# Nanobody variants against a putative Listeria transcriptional regulator

The target is a putative transcriptional regulator from Listeria.

Target sequence: MVKKEERLGVLLWFRFSRFYNRNMKLTNQNLRDAGISTAQFDCIAQIGLDSEITQQQLAEKLVVTKGNVTQLLTKLEELDYITRTKAGREKHIKLTEKGKKCYLENVPKQEAFQQSQFDKLSRKEQKVLLQLLKKLGE

Starting nanobody, numbered sequentially along the chain: EVQLVESGGGLVQPGGSLRLSCAASRFIGLFKSLYWVRQAPGKGLEWVSEIITIYGTTKYPDSVKGRFTISRDNAKNTLYLQMNSLRPEDTAVYYCAAKKYPYFSFGGYYSKEYRGQGTLVTVSS

Structure prediction before any mutation:
């Protein structure tokens, strides 16, 4: 008999959570092997996408980074991944050459990894999943 | 933010050549791809070349393959399109464009495309 009374939403949540948590564990391992934390990677990626980003703008984009953004940026500066310059009362943040190298070594690999996590689905199935996720966000 | 400014357009006779330039306000080495599109009078946008920055791979549609060459100079933050053996049907406004890597993090999703204002190329006798 078909499992019509099964709580499908609970099963979906459980499967999504497992998929998400496994992806995040692997992501953390990959970045750790590259010598950076997930928070440091997030900063480098965001700064590379907006090379004149202010510290305030960056803090707004790092919603999941708990704790002091100033401390995180100080560490990145100590590691020579970023420089900070003053423009009036705002600090603007740029990647150093070392930071650009880190970006190019990690950001494309992370994109490829994220894409590969859906390889068990056909392109058609991936498109359907995307539309369903958009519907849930409405 | 990122600005792209095209130059080098003009009037050229059939069979002639032009080199288009696209100056970027930001370091172009961090984009995923850089590309050219064109719009002929009364037509939609047509993709005419792309370079994938990390690999240096270039791509062209059949309509321009062998005649157009895309290139870049990261030190000058400049993208180029060398157009040879030009034909009247190549008459169009040419736009340079760039795509950033789509990035997925706990801070959210980021993906953006940039396109310049265009430069007119007229191929006529």
């Amino acid at each position: 008999m078909v499992k019509k009374e099964e709580r499908l939403g609970v099963l979906l949540w459980f499967r999504f959570s497992r998929f998400y948590n496994r992806n995040m564990k692997l992501t953390n391992q990959n970045l750790r092997d590259a010598g950076i934390s997930t928070a440091q990677f997030d900063c480098i990626a965001q700064i590379g996408l907006d090379s004149e980003i202010t510290q305030q703008q960056l803090a707004e984009k790092l919603v999941v980074t708990k704790g002091n953004v100033t401390q995180l940026l100080t560490k990145l500066e100590e590691l020579d991944y970023i420089t900070r310059t003053k423009a009036g009362r705002e600090k603007h943040i740029k990647l150093t050459e070392k930071g650009k190298k880190c970006y190019l070594e990690n950001v494309p690999k992370q994109e490829a990894f994220q894409q590969s996590q859906f390889d068990k689905l056909s392109r058609k199935e991936q498109k359907v999943l995307l539309q369903l996720l958009k519907k849930l966000g409405e | 933010e990122v600005q792209l400014v095209e130059s080098g357009g003009g009037l050229v006779q059939p069979g002639g050549s032009l080199r288009l330039s696209c100056a970027a306000s930001r370091f172009i080495g961090l984009f995923k791809s850089l590309y050219w599109v064109r719009q002929a009078p009364g037509k939609g946008l047509e993709w005419v070349s792309e370079i994938i920055t990390i690999y240096g791979t270039t791509k062209y549609p059949d309509s321009v393959k062998g005649r157009f060459t895309i290139s870049r100079d990261n030190a000058k933050n400049t993208l180029y399109l060398q157009m040879n053996s030009l034909r009247p049907e190549d008459t169009a406004v040419y736009y340079c464009a760039a795509k950033k890597y789509p990035y997925f993090s706990f801070g959210g999703y980021y993906s953006k495309e940039y396109r310049g204002q265009g430069t007119l190329v007229t191929v006529s006798s």

All structures and binding effects described here are computed, not measured.

## CDR3 and the CDR1 contact at position 30

The first mutant carries P102R in CDR3, replacing a proline that rests against target Glu111. It is predicted to bind far more weakly than the start, which remains the running best. No reliable pose emerges, so contacts cannot explain the loss.

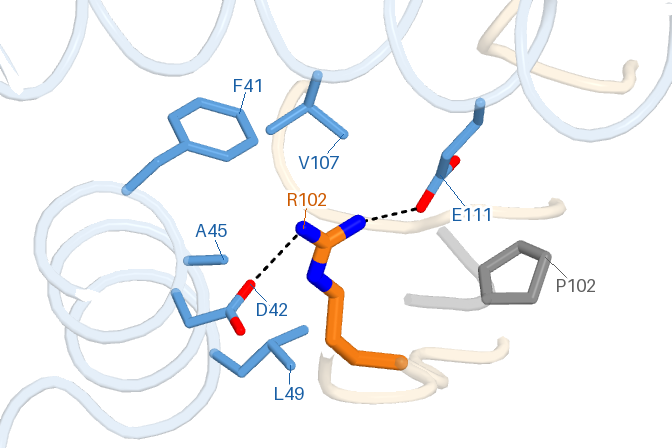
P102R near target Ala45, Val107 and Glu111, with the old side chain gray, the new one orange and target residues blue. These views use one predicted model apiece and draw its polar contacts as dashes; the text goes by what most predictions agree on, which may be fewer bonds.

L30I alters a CDR1 leucine nestled among target Gly48, Lys100, Tyr103 and Leu104. Predicted affinity decreases sharply, and the nanobody cannot be placed with confidence. Isoleucine matches leucine in size but branches closer to the backbone, which suggests that shape matters here.

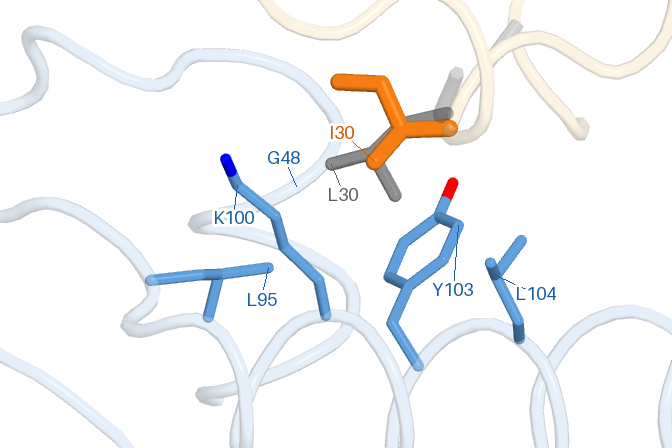
L30I among target Gly48, Lys100, Tyr103 and Leu104.

L30V puts valine in place of the same leucine. Computed binding goes down steeply, again without a dependable pose. Valine branches early and is also shorter, so hydrophobic character alone appears insufficient.

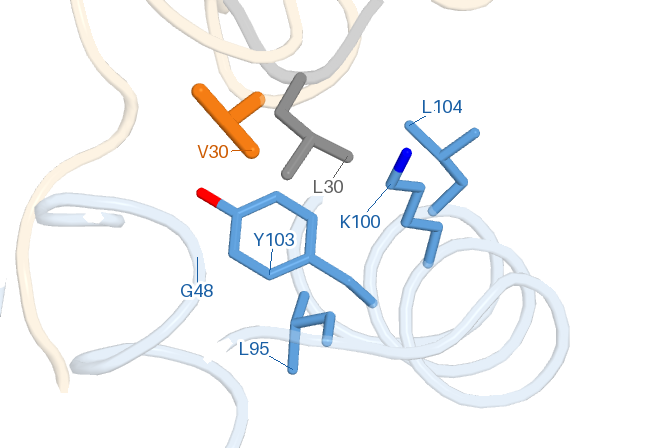
L30V with target Gly48, Leu95, Lys100, Tyr103 and Leu104.

The next mutant combines P102S and F106Y, replacing the proline on target Glu111 and a CDR3 phenylalanine on target Tyr20 and Met24. The pair is predicted to strengthen binding and becomes the running best. In a shifted pose, Ser102 hydrogen-bonds to target Tyr103 and the backbone of target Ala45, while Tyr106 lies against target Asp42. The nanobody's own Tyr103 and Phe104 also gain contacts. New hydrogen bonds or a more flexible loop may help, but neither substitution can be credited separately.

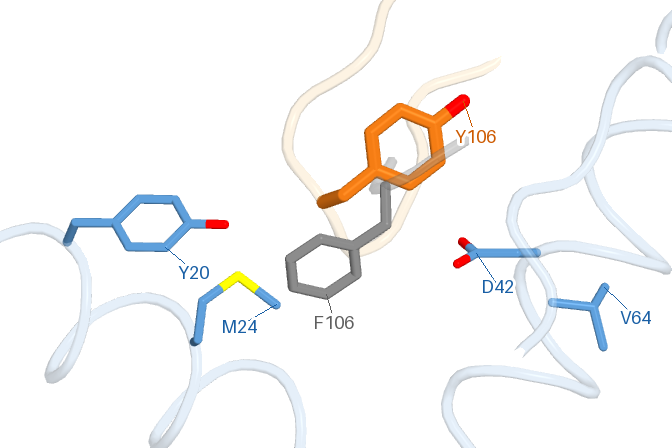
F106Y beside target Tyr20, Met24 and Asp42.

K100S shortens a CDR3 lysine that now touches target Leu49 and hydrogen-bonds to the backbone of target Gly48. Predicted affinity increases, making the running best K100S with P102S and F106Y. Ser100 only grazes Leu49, but the pose moves again. Nanobody Lys32 settles against target Glu111, Tyr106 reaches target Met24, and nanobody Tyr103 trades target Gln110 and Glu111 for Ala45. The benefit is probably indirect, with a smaller side chain letting the loops reseat.

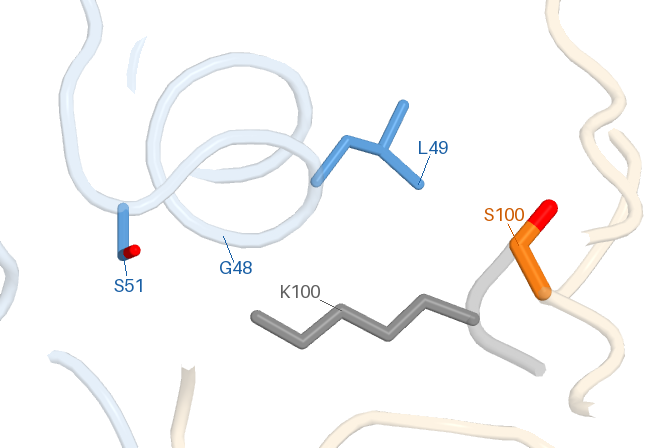
K100S near target Gly48, Leu49 and Ser51.

## Around target Glu111 and along CDR3

K32P and S102A change two partners of target Glu111: CDR1 Lys32 forms a salt bridge with it, and Ser102 now offers it a backbone hydrogen bond. This mutant is predicted to bind much more weakly than the running best. The pose shifts, with Pro32 against target Tyr103, Leu104 and Val107, and Ala102 against target Ala45. Nanobody Leu30 loses part of its packing. Removing the salt bridge is a plausible cause, although the substitutions are not separated here.

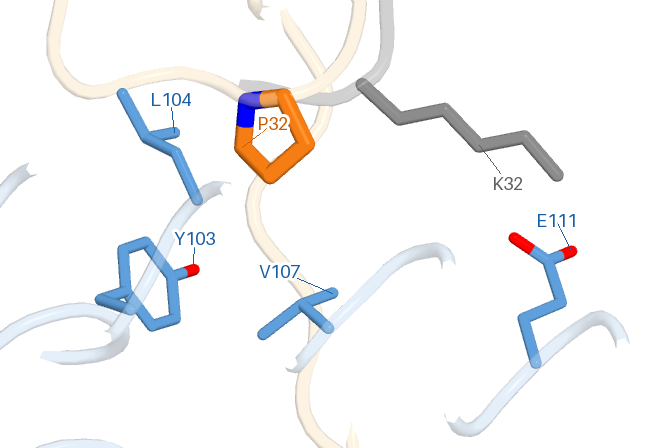
K32P with target Tyr103, Leu104, Val107 and Glu111.

L30F is paired with S102A, altering both the leucine between target Gly48 and Leu104 and the serine at target Glu111. Computed binding goes down. Ala102 keeps the backbone hydrogen bond, while Phe30 reaches target Leu95 but gives up Leu104. The rigid ring may fit less well than leucine, though a contribution from alanine cannot be excluded.

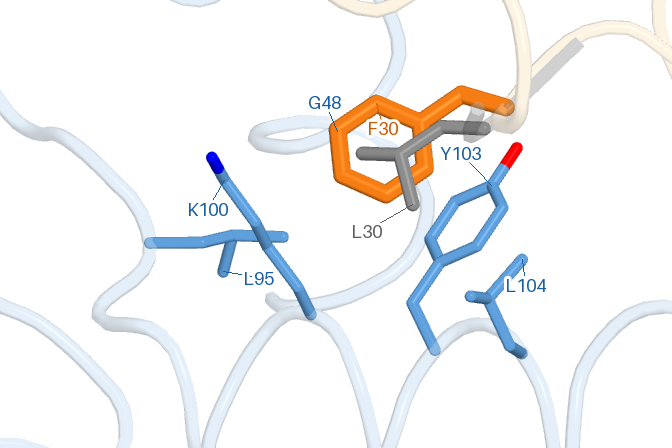
L30F among target Gly48, Leu95, Lys100, Tyr103 and Leu104.

S102A next accompanies Y106G. In the running best, Ser102 bonds to target Glu111, while Tyr106 lies on target Met24 and Thr38 and hydrogen-bonds to target Asn28. The combination is predicted to be very harmful. Ala102 moves to target Leu49, and Gly106 makes no lasting contact. Glycine removes a packing surface and may also loosen the loop, but it is not tested alone.

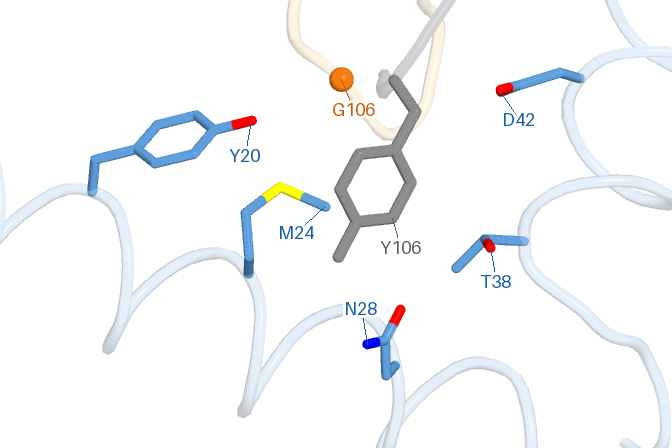
Y106G beside target Met24, Asn28 and Thr38.

Y106L changes only the tyrosine that meets target Met24, Asn28 and Thr38. It is predicted to be harmless but offers no clear gain, so it is not carried forward. Leu106 touches target Thr38 and Asp42, and its backbone hydrogen-bonds to Asp42. These contacts may offset those lost with the tyrosine.

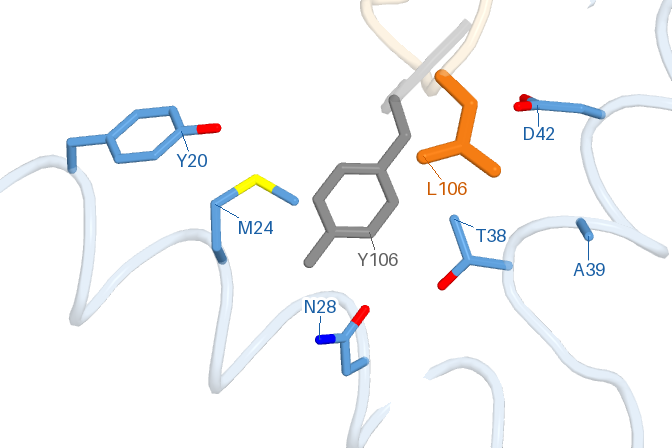
Y106L near target Met24, Asn28, Thr38 and Asp42.

## The flanks near target Ser51 and Asp42

R26K replaces a CDR1 arginine that hydrogen-bonds to the backbone of target Gly48 and leans on target Leu49 and Ser51. Predicted affinity is essentially unchanged, and the running best keeps arginine. Lys26 bonds to the backbones of Gly48 and Leu49 and still touches Ser51. Either long hydrogen-bond donor seems able to do this job.

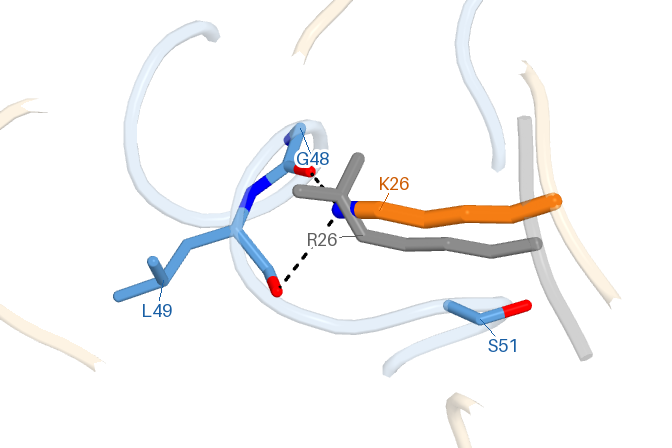
R26K beside target Gly48, Leu49 and Ser51.

With Y106R, a charged residue replaces the tyrosine on target Met24, Asn28 and Thr38. Computed binding holds about level, and tyrosine stays. Arg106 merely brushes target Asp42, so the contacts do not explain this tolerance. The particular interactions of tyrosine appear dispensable.

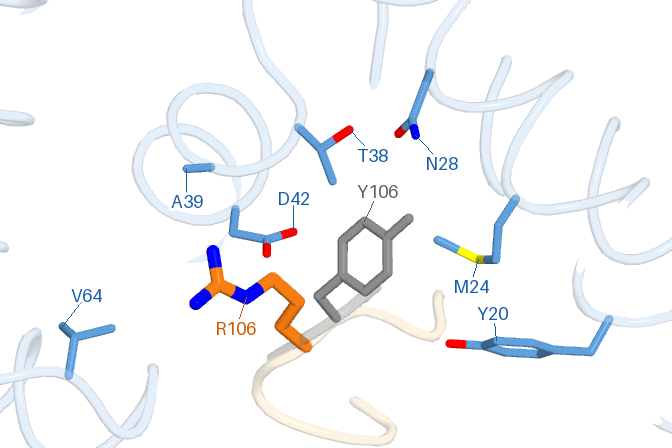
Y106R with target Met24, Asn28, Thr38 and Asp42.

## CDR1 and the target surface from Lys100 to Glu111

G29I adds a branched side chain where a CDR1 glycine lightly touches target Leu104. The substitution is predicted to weaken binding greatly. Ile29 lodges against target Gly48, Leu95 and Lys100, overlapping the site that nanobody Leu30 fills in the running best. The pose shifts, and although Arg26 gains a salt bridge to target Asp50, Lys32 loses its bridge to target Glu111. The added bulk probably pulls CDR1 out of register.

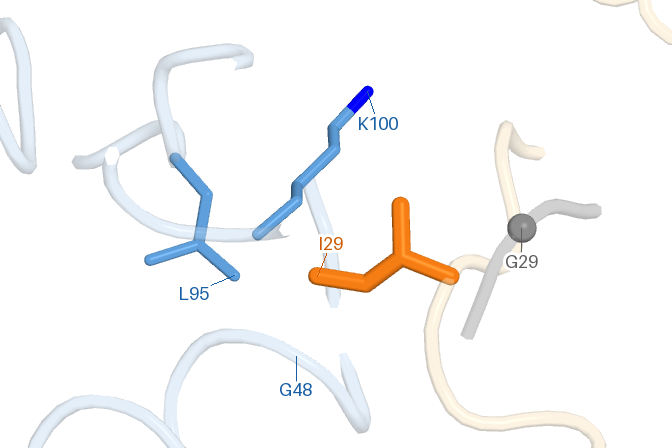
G29I near target Gly48, Leu95 and Lys100, with the old nanobody overlaid on the new pose.

L30T makes a small polar residue of the leucine among target Gly48, Lys100, Tyr103 and Leu104. Predicted affinity decreases. Thr30 forms hydrogen bonds with target Tyr103 and the backbone of Gly48, but retains packing only against that tyrosine. The new bonds apparently do not repay the lost nonpolar contact.

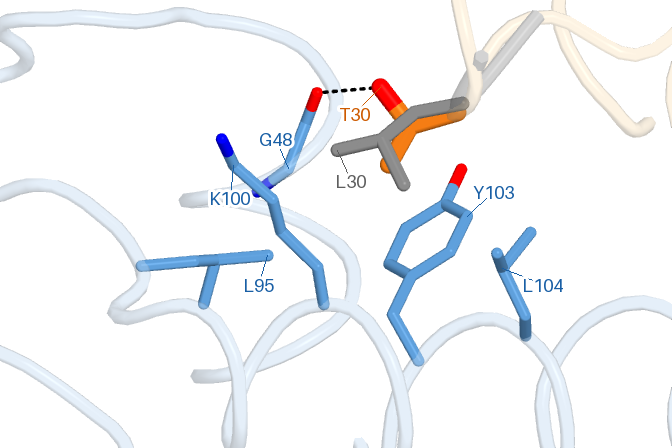
L30T among target Gly48, Lys100, Tyr103 and Leu104.

L30W and Y101K together replace that leucine and a CDR3 tyrosine lying across target Val107, Pro108 and Glu111. The mutant is predicted to bind far more weakly and yields no trustworthy pose. Tryptophan may be too large, lysine may cover the nonpolar patch poorly, or both.

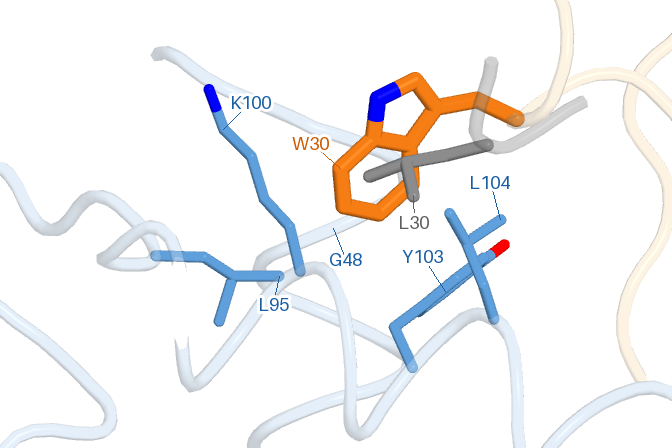
L30W with target Gly48, Leu95, Lys100, Tyr103 and Leu104.

K32R with S102A revisits the salt bridge and backbone hydrogen bond to target Glu111. The pair is predicted to be harmless, without displacing the running best. Both interactions survive, presumably because arginine keeps the positive charge and a backbone bond needs no serine hydroxyl. This hints that the earlier losses involving S102A owe more to its companion substitutions.

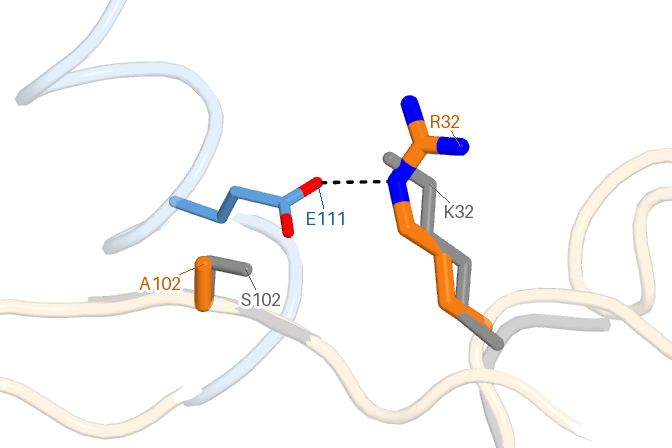
K32R and S102A beside target Glu111.

R26K and G29D change the arginine along target Gly48, Leu49 and Ser51 and the glycine near target Leu104. Computed binding scarcely moves, and neither is retained. Lys26 keeps the hydrogen bond to Gly48, while Asp29 forms a salt bridge with target Lys100. Position 29 can therefore accept a side chain, perhaps when it pairs with that lysine without competing for the leucine's site.

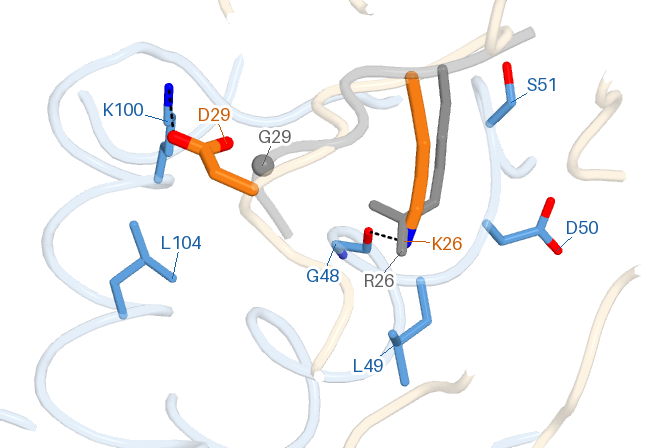
R26K and G29D near target Gly48, Leu49, Ser51 and Lys100.

G29V and L30D alter the glycine by target Leu104 and the neighboring leucine, which also touches target Gly48, Lys100 and Tyr103. A large decrease in predicted affinity follows. Val29 finds no stable partner, and Asp30 forms a salt bridge with target Lys100. In the shifted pose, nanobody Phe27 leaves that lysine and Lys32 leaves target Glu111. A charge pair seems a poor replacement for leucine's packing, though valine may share the blame.

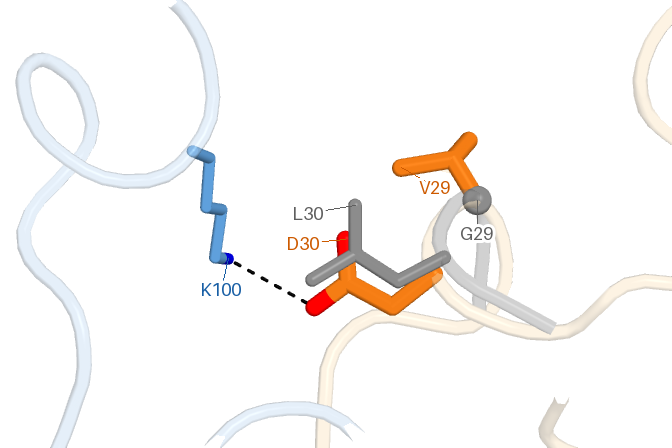
G29V and L30D beside target Lys100, with the old nanobody overlaid on the new pose.

K32P alone replaces the lysine that lies against target Glu111 and pairs with its charge. It is predicted to be strongly harmful, and no pose can be assigned confidently. Proline here is thus enough for a large loss without S102A. The cause could be the missing charge, a distorted CDR1 backbone, or both.

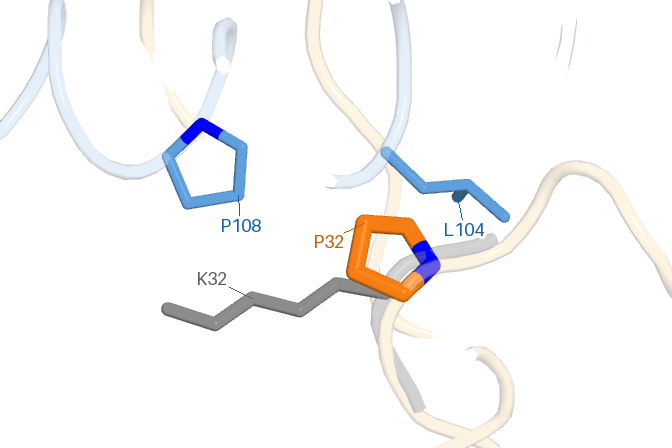
K32P near target Leu104 and Pro108, with the old nanobody overlaid on the new pose.

## The whole interface

The best design in the series carries K100S, P102S and F106Y. It is predicted to bind far more tightly than the start, with moderate confidence in the modelled interface.

Final sequence: EVQLVESGGGLVQPGGSLRLSCAASRFIGLFKSLYWVRQAPGKGLEWVSEIITIYGTTKYPDSVKGRFTISRDNAKNTLYLQMNSLRPEDTAVYYCAAKSYSYFSYGGYYSKEYRGQGTLVTVSS

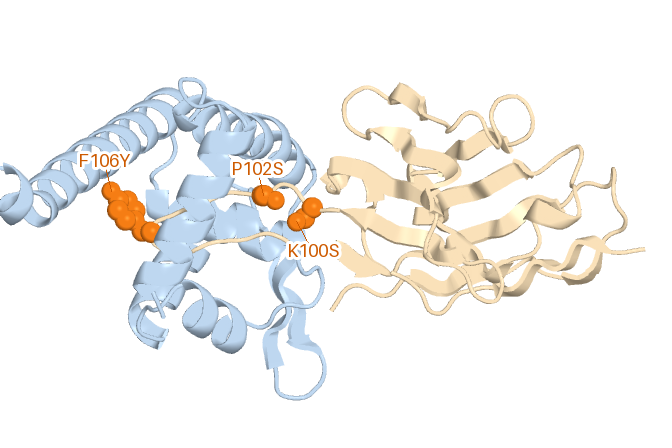
The final complex, with the target pale blue, the nanobody pale orange and side chains that differ from the start as orange spheres.

In CDR1, the predictions favor leucine at position 30, fitted among target Gly48, Lys100, Tyr103 and Leu104, and lysine or arginine at 32 to pair with target Glu111. Either of those basic residues also serves at 26, donating a hydrogen bond to the target backbone.

In CDR3, they favor serine over lysine at 100, and a small residue at 102 whose backbone can bond to target Glu111. Nanobody Tyr101 covers target Val107 and Pro108, although its contribution is never isolated. Position 106 is permissive, accepting tyrosine, leucine or arginine.

The predictions argue against isoleucine at 29, proline at 32 and every tested replacement for Leu30, as well as arginine at 102 in the starting design. Valine at 29 and glycine at 106 also look best avoided, though that evidence comes only from paired substitutions.